Substitutions in a nanobody designed against a carboxypeptidase regulatory-like domain-containing protein

Target sequence, from Betaproteobacteria: MIAAAIAASSLALSLNAFATPASHLPPIHRQGEVSYLSGGVGLSESDAIRHVAKAYPLELEFVLKAKPKAEYLANVKVQIKNAHDKTMLKTTATGPFLLAKLPAGKYTVIANREGMVRHRQVEIAASGHRRVVFEWTS

Starting nanobody (VHH) sequence: QVQLQESGGGLVQAGGSLRLSCAASGTTSGISNMGWYRQAPGKERELVAGISDEEITFYADSVKSRFTISRDNAKNTVYLQMNSLKPEDTAVYYCAALRGGPGRYDYWGQGTQVTVSS

In silico complex, binder last:
Amino acid sequence: MIAAAIAASSLALSLNAFATPASHLPPIHRQGEVSYLSGGVGLSESDAIRHVAKAYPLELEFVLKAKPKAEYLANVKVQIKNAHDKTMLKTTATGPFLLAKLPAGKYTVIANREGMVRHRQVEIAASGHRRVVFEWTS
Amino acid sequence: QVQLQESGGGLVQAGGSLRLSCAASGTTSGISNMGWYRQAPGKERELVAGISDEEITFYADSVKSRFTISRDNAKNTVYLQMNSLKPEDTAVYYCAALRGGPGRYDYWGQGTQVTVSS
């Protein structure tokens, strides 16, 4: 086979220039005062979410501490409660990321993976970004 | 521009192993996620395994425990160790890499054929 064909494939080139911007973001949903998106299964969706994460007050990530390397988890059940124990969001994260816009205040974030529950307290300011990583070992 | 060069495909009997490699060259700064997709005849291309620049991995359920992805950031190379291969793993395997920043780009290799015979 021809070196030229390989060169054309190296160009392949034009594929290079066709990368798929923001179009890979998962849809935005709303529950009451909270807008959120979740996803990140796949290289492009994961990358797209990570690029917009700073625009959200809250970023949740879900990870299994596995060997030899950590793994992203999906299907974690998420509940976010405000300081008055009111549920602001209850959903299942469809991938390893969940980004949420919610009012400033103090919150408890509850992540439940297959019955293994983790809690984190976070304070959301009027501006800025909080990244919370939930880890499980098995 | 980023070029991806794949190697390691071929014909193997069920139960066997193959190791795929994919080296990225060119303007490689800013590459974030790398990984492998596959496409069997008549099927949609699917993610097989991915690895972030923080080396956090993802695997399709159909390959978990049998395939292991790794990356050598110094060489901008990603590897896929495929063990316990099954006929349903037969596909063209494509390396993919993402470079972040404005206008983010997906780069793809030419594909390498993996054929698993019974």
């Amino acid at each position: 086979m021809i070196a030229a064909a390989i060169a054309a494939s190296s160009l392949a080139l034009s594929l290079n220039a066709f990368a798929t911007p923001a179009s890979h973001l998962p849809p935005i949903h709303r529950q009451g005062e909270v807008s959120y998106l979740s996803g990140g299964v796949g290289l492009s969706e994961s990358d797209a979410i990570r690029h917009v994460a700073k625009a959200y007050p809250l970023e949740l990530e879900f990870v299994l501490k596995a060997k030899p390397k950590a793994e992203y988890l999906a299907n974690v059940k998420v509940q976010i409660k405000n300081a008055h124990d009111k549920t602001m969001l209850k959903t299942t994260a469809t991938g390893p990321f969940l980004l949420a816009k919610l009012p400033a205040g103090k919150y408890t974030v509850i992540a439940n993976r297959e019955g293994m529950v983790r809690h984190r307290q976070v304070e959301i300011a009027a501006s800025g970004h909080r990244r919370v990583v939930f880890e499980w070992t098995s | 521009q980023v070029q991806l060069q794949e190697s390691g495909g071929g014909l193997v009997q069920a139960g066997g192993s193959l190791r795929l490699s994919c080296a990225a060259s060119g303007t490689t700064s800013g590459i974030s996620n790398m990984g492998w997709y596959r496409q069997a005849p008549g099927k949609e291309r699917e993610l097989v395994a991915g690895i972030s620049d923080e080396e956090i991995t993802f695997y399709a359920d159909s390959v978990k425990s049998r395939f292991t992805i790794s990356r050598d950031n110094a060489k901008n190379t990603v590897y896929l160790q495929m063990n316990s291969l099954k006929p349903e793993d037969t596909a063209v395997y494509y390396c993919a890499a993402l470079r972040g920043g404005p206008g983010r780009y997906d780069y793809w290799g030419q594909g390498t054929q993996v054929t698993v015979s019974s």

The site on the target, a carboxypeptidase regulatory-like domain-containing protein (possibly one domain of it), had three main parts. A helix bearing Leu43, Ser44, Asp47, Arg50 and His51 met all three of the binder's complementarity-determining regions (CDRs) and some framework. A target loop from Lys69 to Tyr72 lay against CDR2, and the target segment around Ala19 to Pro21 lay against CDR3. All structures and binding changes described here were computed, not measured. Residues are numbered sequentially along each chain, not by an antibody scheme. Each round altered the best binder so far, called the parent sequence.

Round 1 changed Glu55 to Gly and Asp106 to Glu. Glu55, in CDR2, had formed a salt bridge with target Lys69, and Asp106, in CDR3, had hydrogen-bonded to target Thr20 and Ser44. The result was a large predicted loss. The variant could not be placed reliably on the target, so lost charge, added flexibility and the longer acid all remained possible causes.

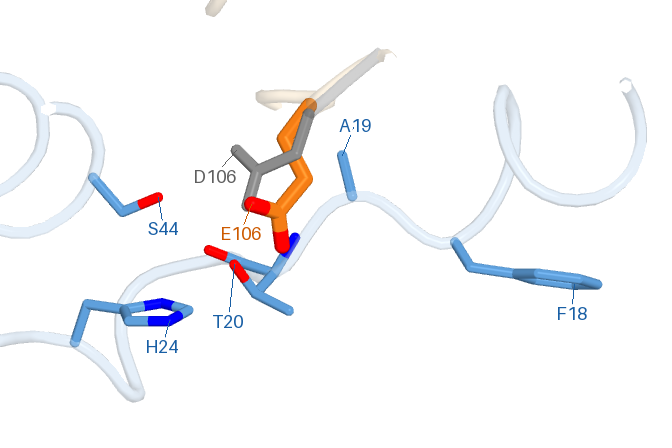
Asp106 to Glu, overlaid on the parent pose, with the old side chain gray, the new one orange, and target residues including Thr20 and Ser44 blue. Here and below, any dashes link polar atoms that lie close in one sampled model; the text follows the consensus of the predictions, so the two can differ.

Round 2 paired Glu55 to Gly with Leu98 to Arg, replacing both the partner of target Lys69 and a CDR3 leucine that rested against target Leu43, Ser44 and Asp47. A large predicted loss followed. Again no dependable pose emerged. Arginine may have crowded the helix, but the glycine common to both rounds was also suspect.

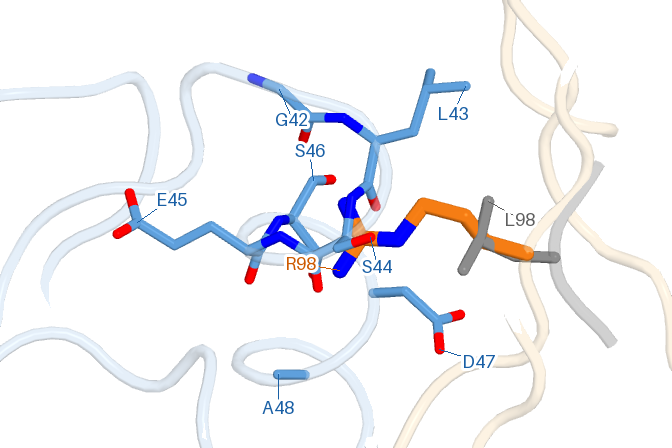
Leu98 to Arg, overlaid on the parent pose, beside target Leu43, Ser44 and Asp47.

Round 3 changed Glu55 to Asp and Thr57 to Val in CDR2. Both had touched target Lys69, and Thr57 had hydrogen-bonded to the backbone of target Ala70 and Tyr72. The pair gave a predicted gain and entered the parent sequence. Asp55 kept the salt bridge, while Val57 retained the backbone-to-backbone bonds and traded its predecessor's hydroxyl bond for packing against target Glu71. Closer packing along this loop may have helped, though neither substitution was tested alone.

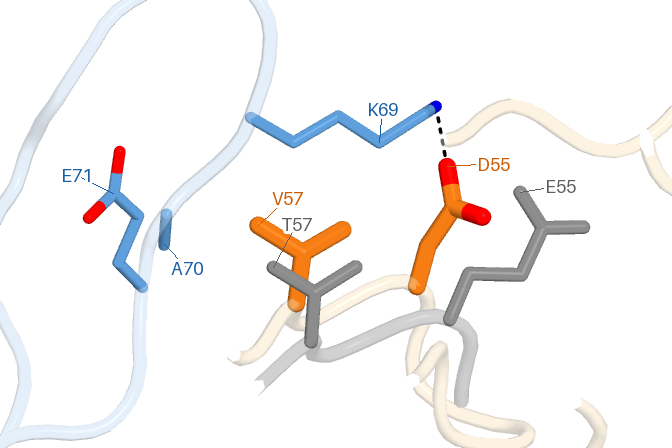
Thr57 to Val and Glu55 to Asp beside target Lys69, Ala70 and Glu71.

Round 4 changed Gly101 to Ile at a CDR3 position that had no persistent target contact in the parent. Predicted binding was about the same, and glycine stayed. The isoleucine reached target His51, but binder Arg104 lost contact with target Ala48, and the two effects may have cancelled.

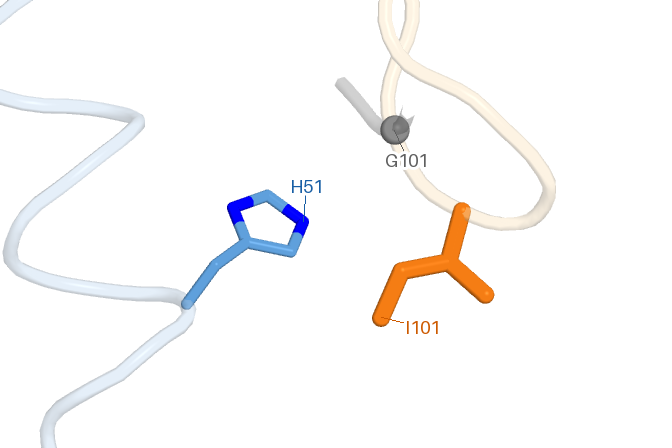
Gly101 to Ile near target His51, with the parent overlaid on the new pose.

Round 5 changed the neighboring Gly100 to Ser, where glycine had only grazed target Asp47. This produced a predicted gain and was carried forward. The binder shifted, and the serine hydrogen-bonded to Asp47. A small hydroxyl donor suits a carboxylate, which probably outweighed the loss, here too, of contact between binder Arg104 and target Ala48.

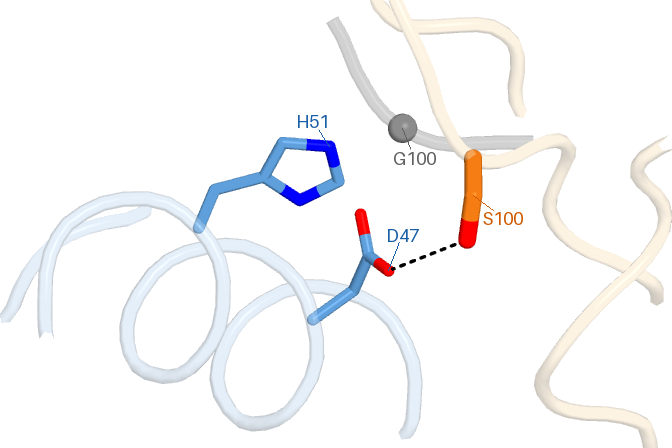
Gly100 to Ser near target Asp47 and His51, with the parent overlaid on the new pose.

Round 6 changed Asn33 to Ile in CDR1. The asparagine had lain against target Leu43 and hydrogen-bonded to its backbone. The outcome was a predicted loss. Isoleucine touched target Leu43, Ser46 and Asp47 but could not supply that bond. In the altered pose, binder Tyr105 gained contacts, while binder Tyr37, Glu54 and Asp106 lost polar links to target Leu43, Arg50 and Ser44, respectively. The added contacts apparently did not make up for these links.

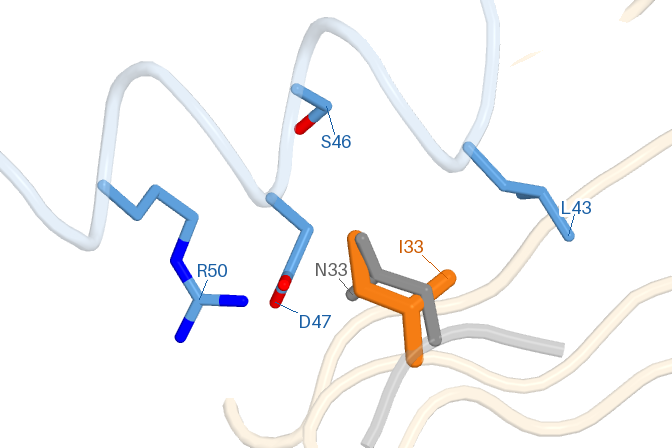
Asn33 to Ile among target Leu43, Ser46, Asp47 and Arg50.

Round 7 changed Val57 to Trp, where valine had touched target Lys69 and Glu71 and paired with that loop's backbone. The predicted loss was large. No trustworthy pose was obtained, although an indole was plausibly too bulky for a place where two backbones ran so close together.

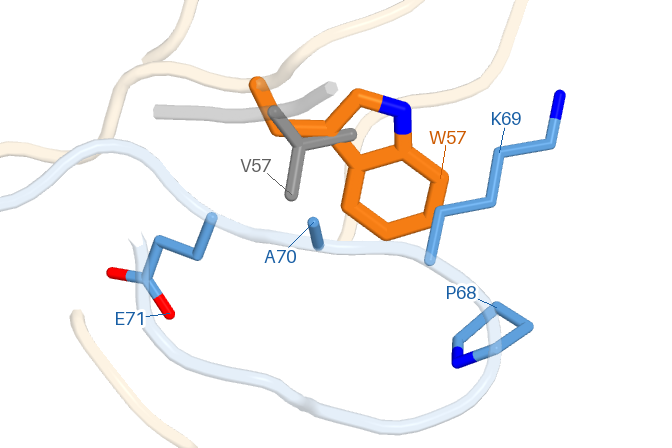
Val57 to Trp beside target Pro68, Lys69, Ala70 and Glu71.

Round 8 changed Glu54 to Asp in CDR2. The glutamate had formed salt bridges with target Arg50 and Arg131 while lying near the like-charged target Glu61. The prediction was essentially unchanged, and the parent sequence stood. In a shifted pose, aspartate kept only the Arg50 bridge, so the shorter side chain may have shed attraction and repulsion in similar measure.

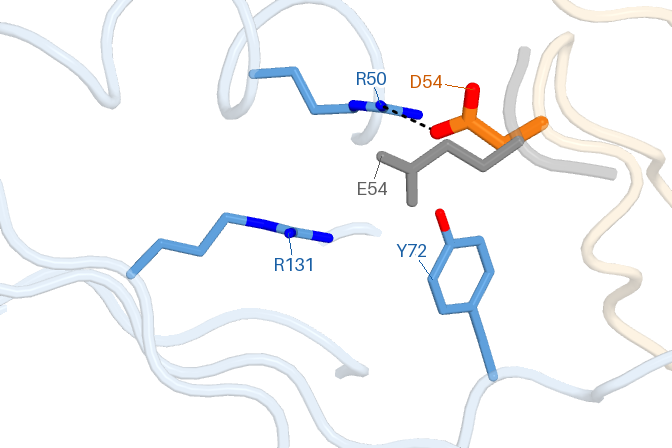
Glu54 to Asp with target Arg50, Tyr72 and Arg131.

Round 9 changed Ile56 to Leu, at a CDR2 position nestled against target Ala70, Glu71 and Tyr72. It brought a predicted loss. The binder moved, and leucine touched target Val63 and Tyr72 but no longer Ala70 or Glu71. Because the two residues are isomers, the fit probably depended on where the side chain branched.

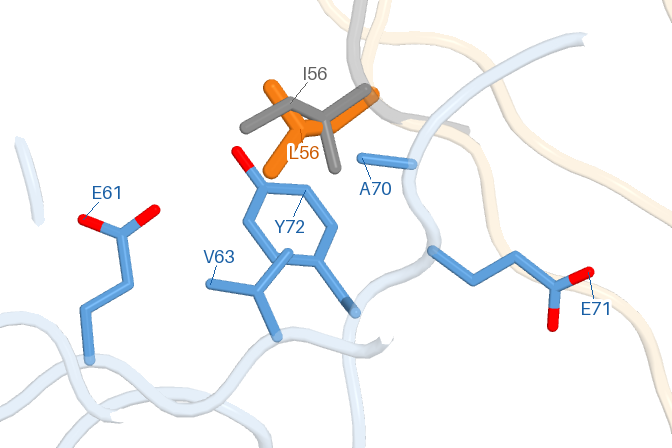
Ile56 to Leu with target Val63, Ala70, Glu71 and Tyr72.

Round 10 changed Ile56 to Trp, again replacing the residue that met target Ala70 through Tyr72. A large predicted loss resulted. The pose changed, and tryptophan retained only Tyr72. Together with the leucine result, this suggested that matching the loop's shape mattered more than hydrophobic bulk.

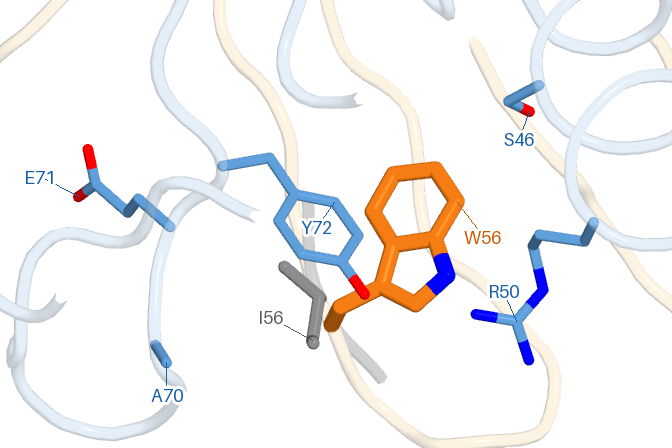
Ile56 to Trp with target Arg50, Ala70, Glu71 and Tyr72.

Round 11 combined Asp55 to Pro with Gly101 to Arg. The aspartate had been salt-bridged to target Lys69, and the glycine had lightly brushed target His51. The combination showed a predicted loss. The binder shifted, proline touched Lys69 without any charge pairing, and arginine found no stable partner. The missing salt bridge was a likely contributor, but was not isolated.

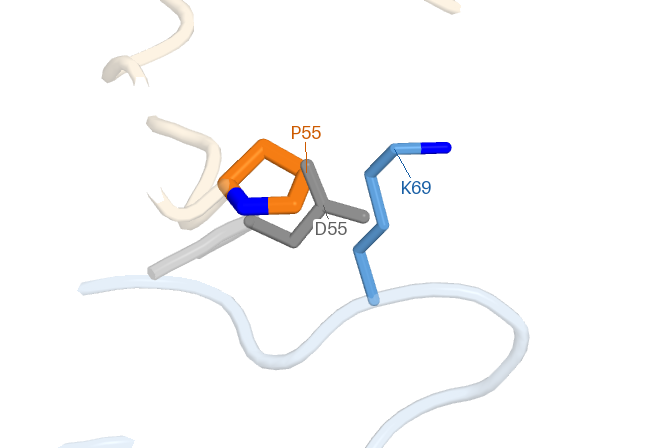
Asp55 to Pro beside target Lys69.

Round 12 changed Tyr59 to Ile in CDR2 and Arg104 to Asp in CDR3. Tyr59 had rested on target Glu71, while Arg104 had made only glancing contact with target Thr20, Pro21 and His24. Together they gave a predicted loss. Isoleucine made no lasting contact, and the new aspartate sat near target Asp47. Lost aromatic packing, repulsion between acids, or both could account for the result.

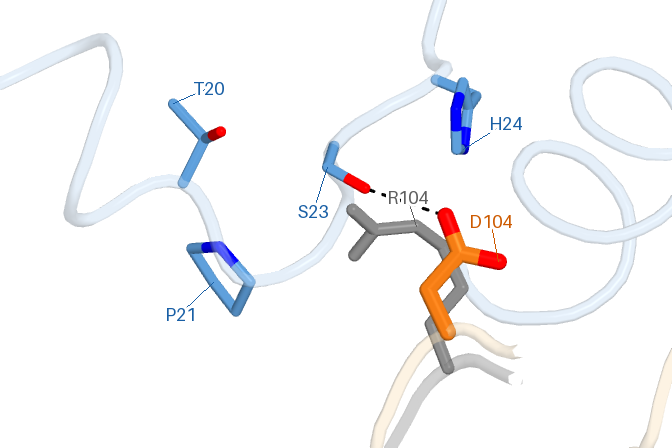
Arg104 to Asp near target Thr20, Pro21, Ser23 and His24.

Round 13 changed Leu98 to Val, where leucine had been in contact with target Leu43 and Asp47. The substitution yielded a predicted gain and joined the parent sequence. Valine kept both contacts and added target Ser44, and in the adjusted pose binder Glu54 no longer lay near target Glu61. The smaller hydrophobic residue may have let the helix settle closer, a reading consistent with the earlier arginine variant.

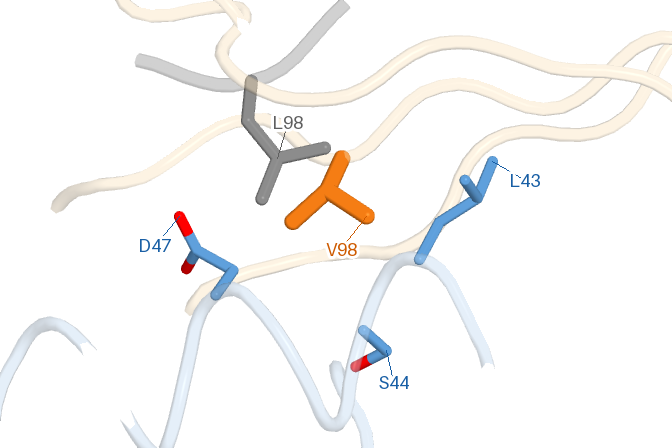
Leu98 to Val against target Leu43, Ser44 and Asp47.

Round 14 changed Ser52 to Trp in CDR2, where serine had scarcely reached target Arg50 and Tyr72. This led to a predicted loss. Tryptophan packed against target Leu43, Ser46 and Tyr72 and hydrogen-bonded to Ser46, but the adjacent binder Asp53 lost its salt bridge to target Arg50. Filling this space seemed to cost more than it returned.

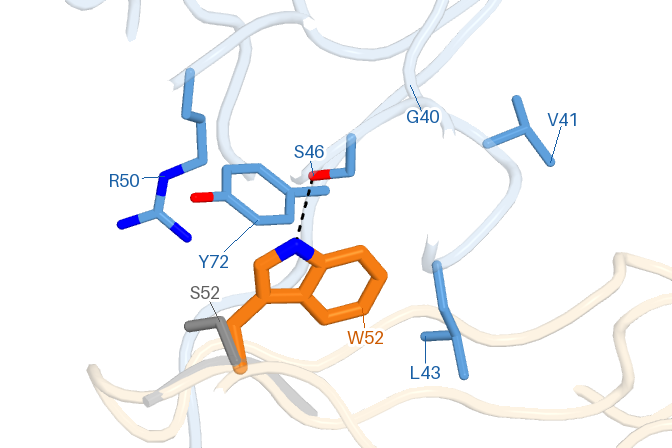
Ser52 to Trp among target Leu43, Ser46, Arg50 and Tyr72.

Round 15 combined Asn33 to Ile with Phe58 to Tyr. Asn33 had bonded to the backbone of target Leu43, and Phe58, in CDR2, had leaned on target Val41. A predicted loss resulted. Both new residues touched the same partners, but the hydrogen bond disappeared, as did the bridge from binder Glu54 to target Arg50. The resemblance to round 6 pointed toward the isoleucine.

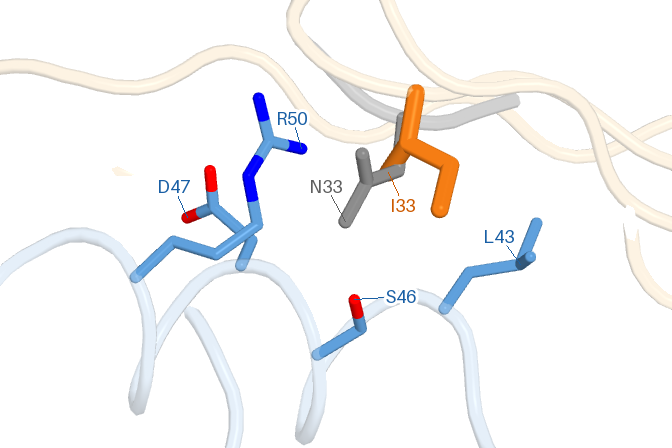
Asn33 to Ile beside target Leu43, Ser46, Asp47 and Arg50.

Round 16 changed Gly35 to Ser in CDR1 and Tyr105 to His in CDR3. Gly35 had been just within reach of target Leu43, and Tyr105 had covered target Thr20 and Pro21. The pair caused a large predicted loss. Serine met Leu43, but histidine held no consistent contact. Binder Leu47 and Val98 lost packing against target Leu43 and Ser44, respectively, and binder Glu54 exchanged its Arg50 bridge for proximity to target Glu61, although binder Arg104 gained contact with target His24. Crowding at the helix and removal of the tyrosine ring may both have contributed.

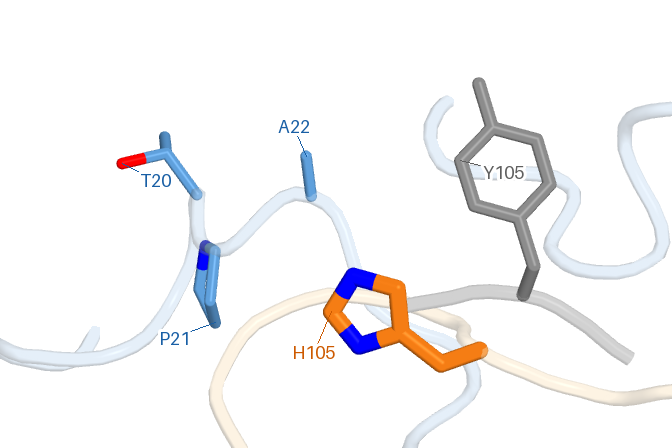
Tyr105 to His beside target Thr20, Pro21 and Ala22.

Round 17 tested Phe58 to Tyr alone, at its contact with target Val41. The predicted effect was neutral, and phenylalanine was retained. Tyrosine made the same contact, its hydroxyl apparently adding nothing, which further implicated Ile33 in round 15.

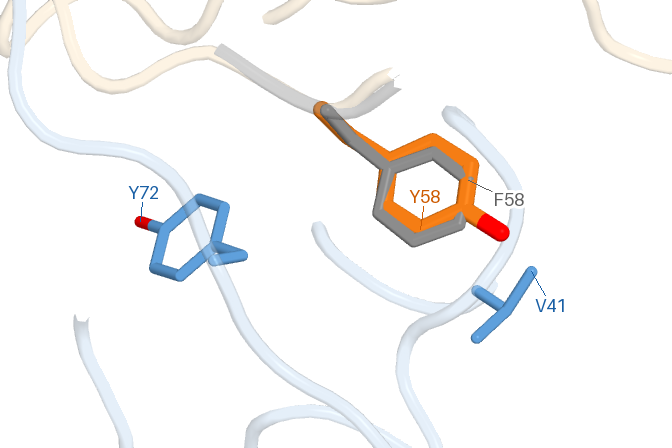
Phe58 to Tyr near target Val41 and Tyr72.

Round 18 changed Asp55 to Arg and Tyr107 to His. Asp55 had paired with target Lys69, and Tyr107, in CDR3, had lain on target Ala19. The outcome was a large predicted loss. Arginine still touched Lys69 but could not form the salt bridge, and histidine lost hold of Ala19, while binder Arg104 gained packing against target Asp47. Charge reversal beside a lysine was a plausible cause, though inseparable from the lost tyrosine contact.

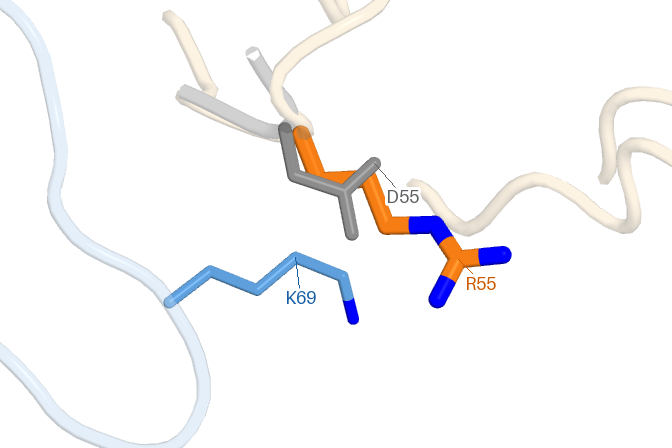
Asp55 to Arg beside target Lys69.

The best design carried Glu55 to Asp, Thr57 to Val, Leu98 to Val and Gly100 to Ser. It showed a large predicted gain over the start, and its interface was modelled with confidence.

Final nanobody sequence: QVQLQESGGGLVQAGGSLRLSCAASGTTSGISNMGWYRQAPGKERELVAGISDEDIVFYADSVKSRFTISRDNAKNTVYLQMNSLKPEDTAVYYCAAVRSGPGRYDYWGQGTQVTVSS

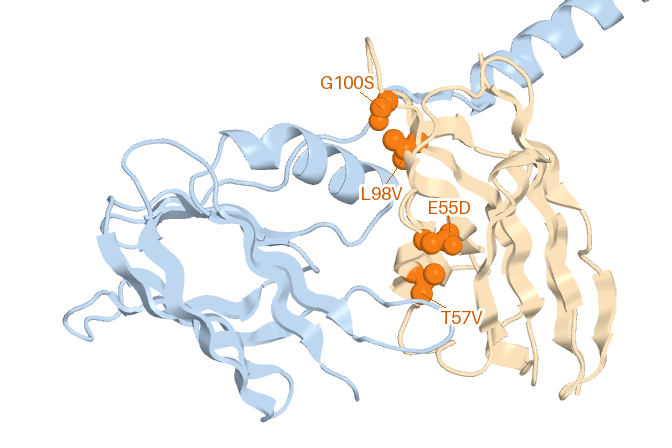
The final complex, with the target pale blue, the binder pale orange, and side chains that differ from the start as orange spheres.

At the target helix, the predictions favored compact side chains and well-placed polar groups. Binder Asn33 and Tyr37 bonded to the Leu43 backbone, Val98 supplied modest hydrophobic bulk, Ser32, Ser100 and Arg104 engaged target Asp47, and the acids at 53 and 54 paired with target Arg50. Along the target's Lys69 loop, they favored an acid at binder position 55, isoleucine at 56 and a small branched residue at 57 that preserved backbone pairing, with aromatics at 58 and 59 against target Val41 and Glu71. At target Phe18 to Ala22, the favored arrangement combined backbone bonds from binder Arg104, Asp106 and Trp108 with aromatic packing from Tyr105, Tyr107 and Trp108.

The predictions disfavored tryptophan at binder positions 52, 56 and 57, leucine at 56, and isoleucine in place of the hydrogen-bonding Asn33. Variants lacking the acid at 55, carrying an acid at 104, or missing a tyrosine at 59, 105 or 107 also fared worse, though that evidence came only from paired substitutions. Overall, the predictions favored close fit and intact polar pairing over added bulk.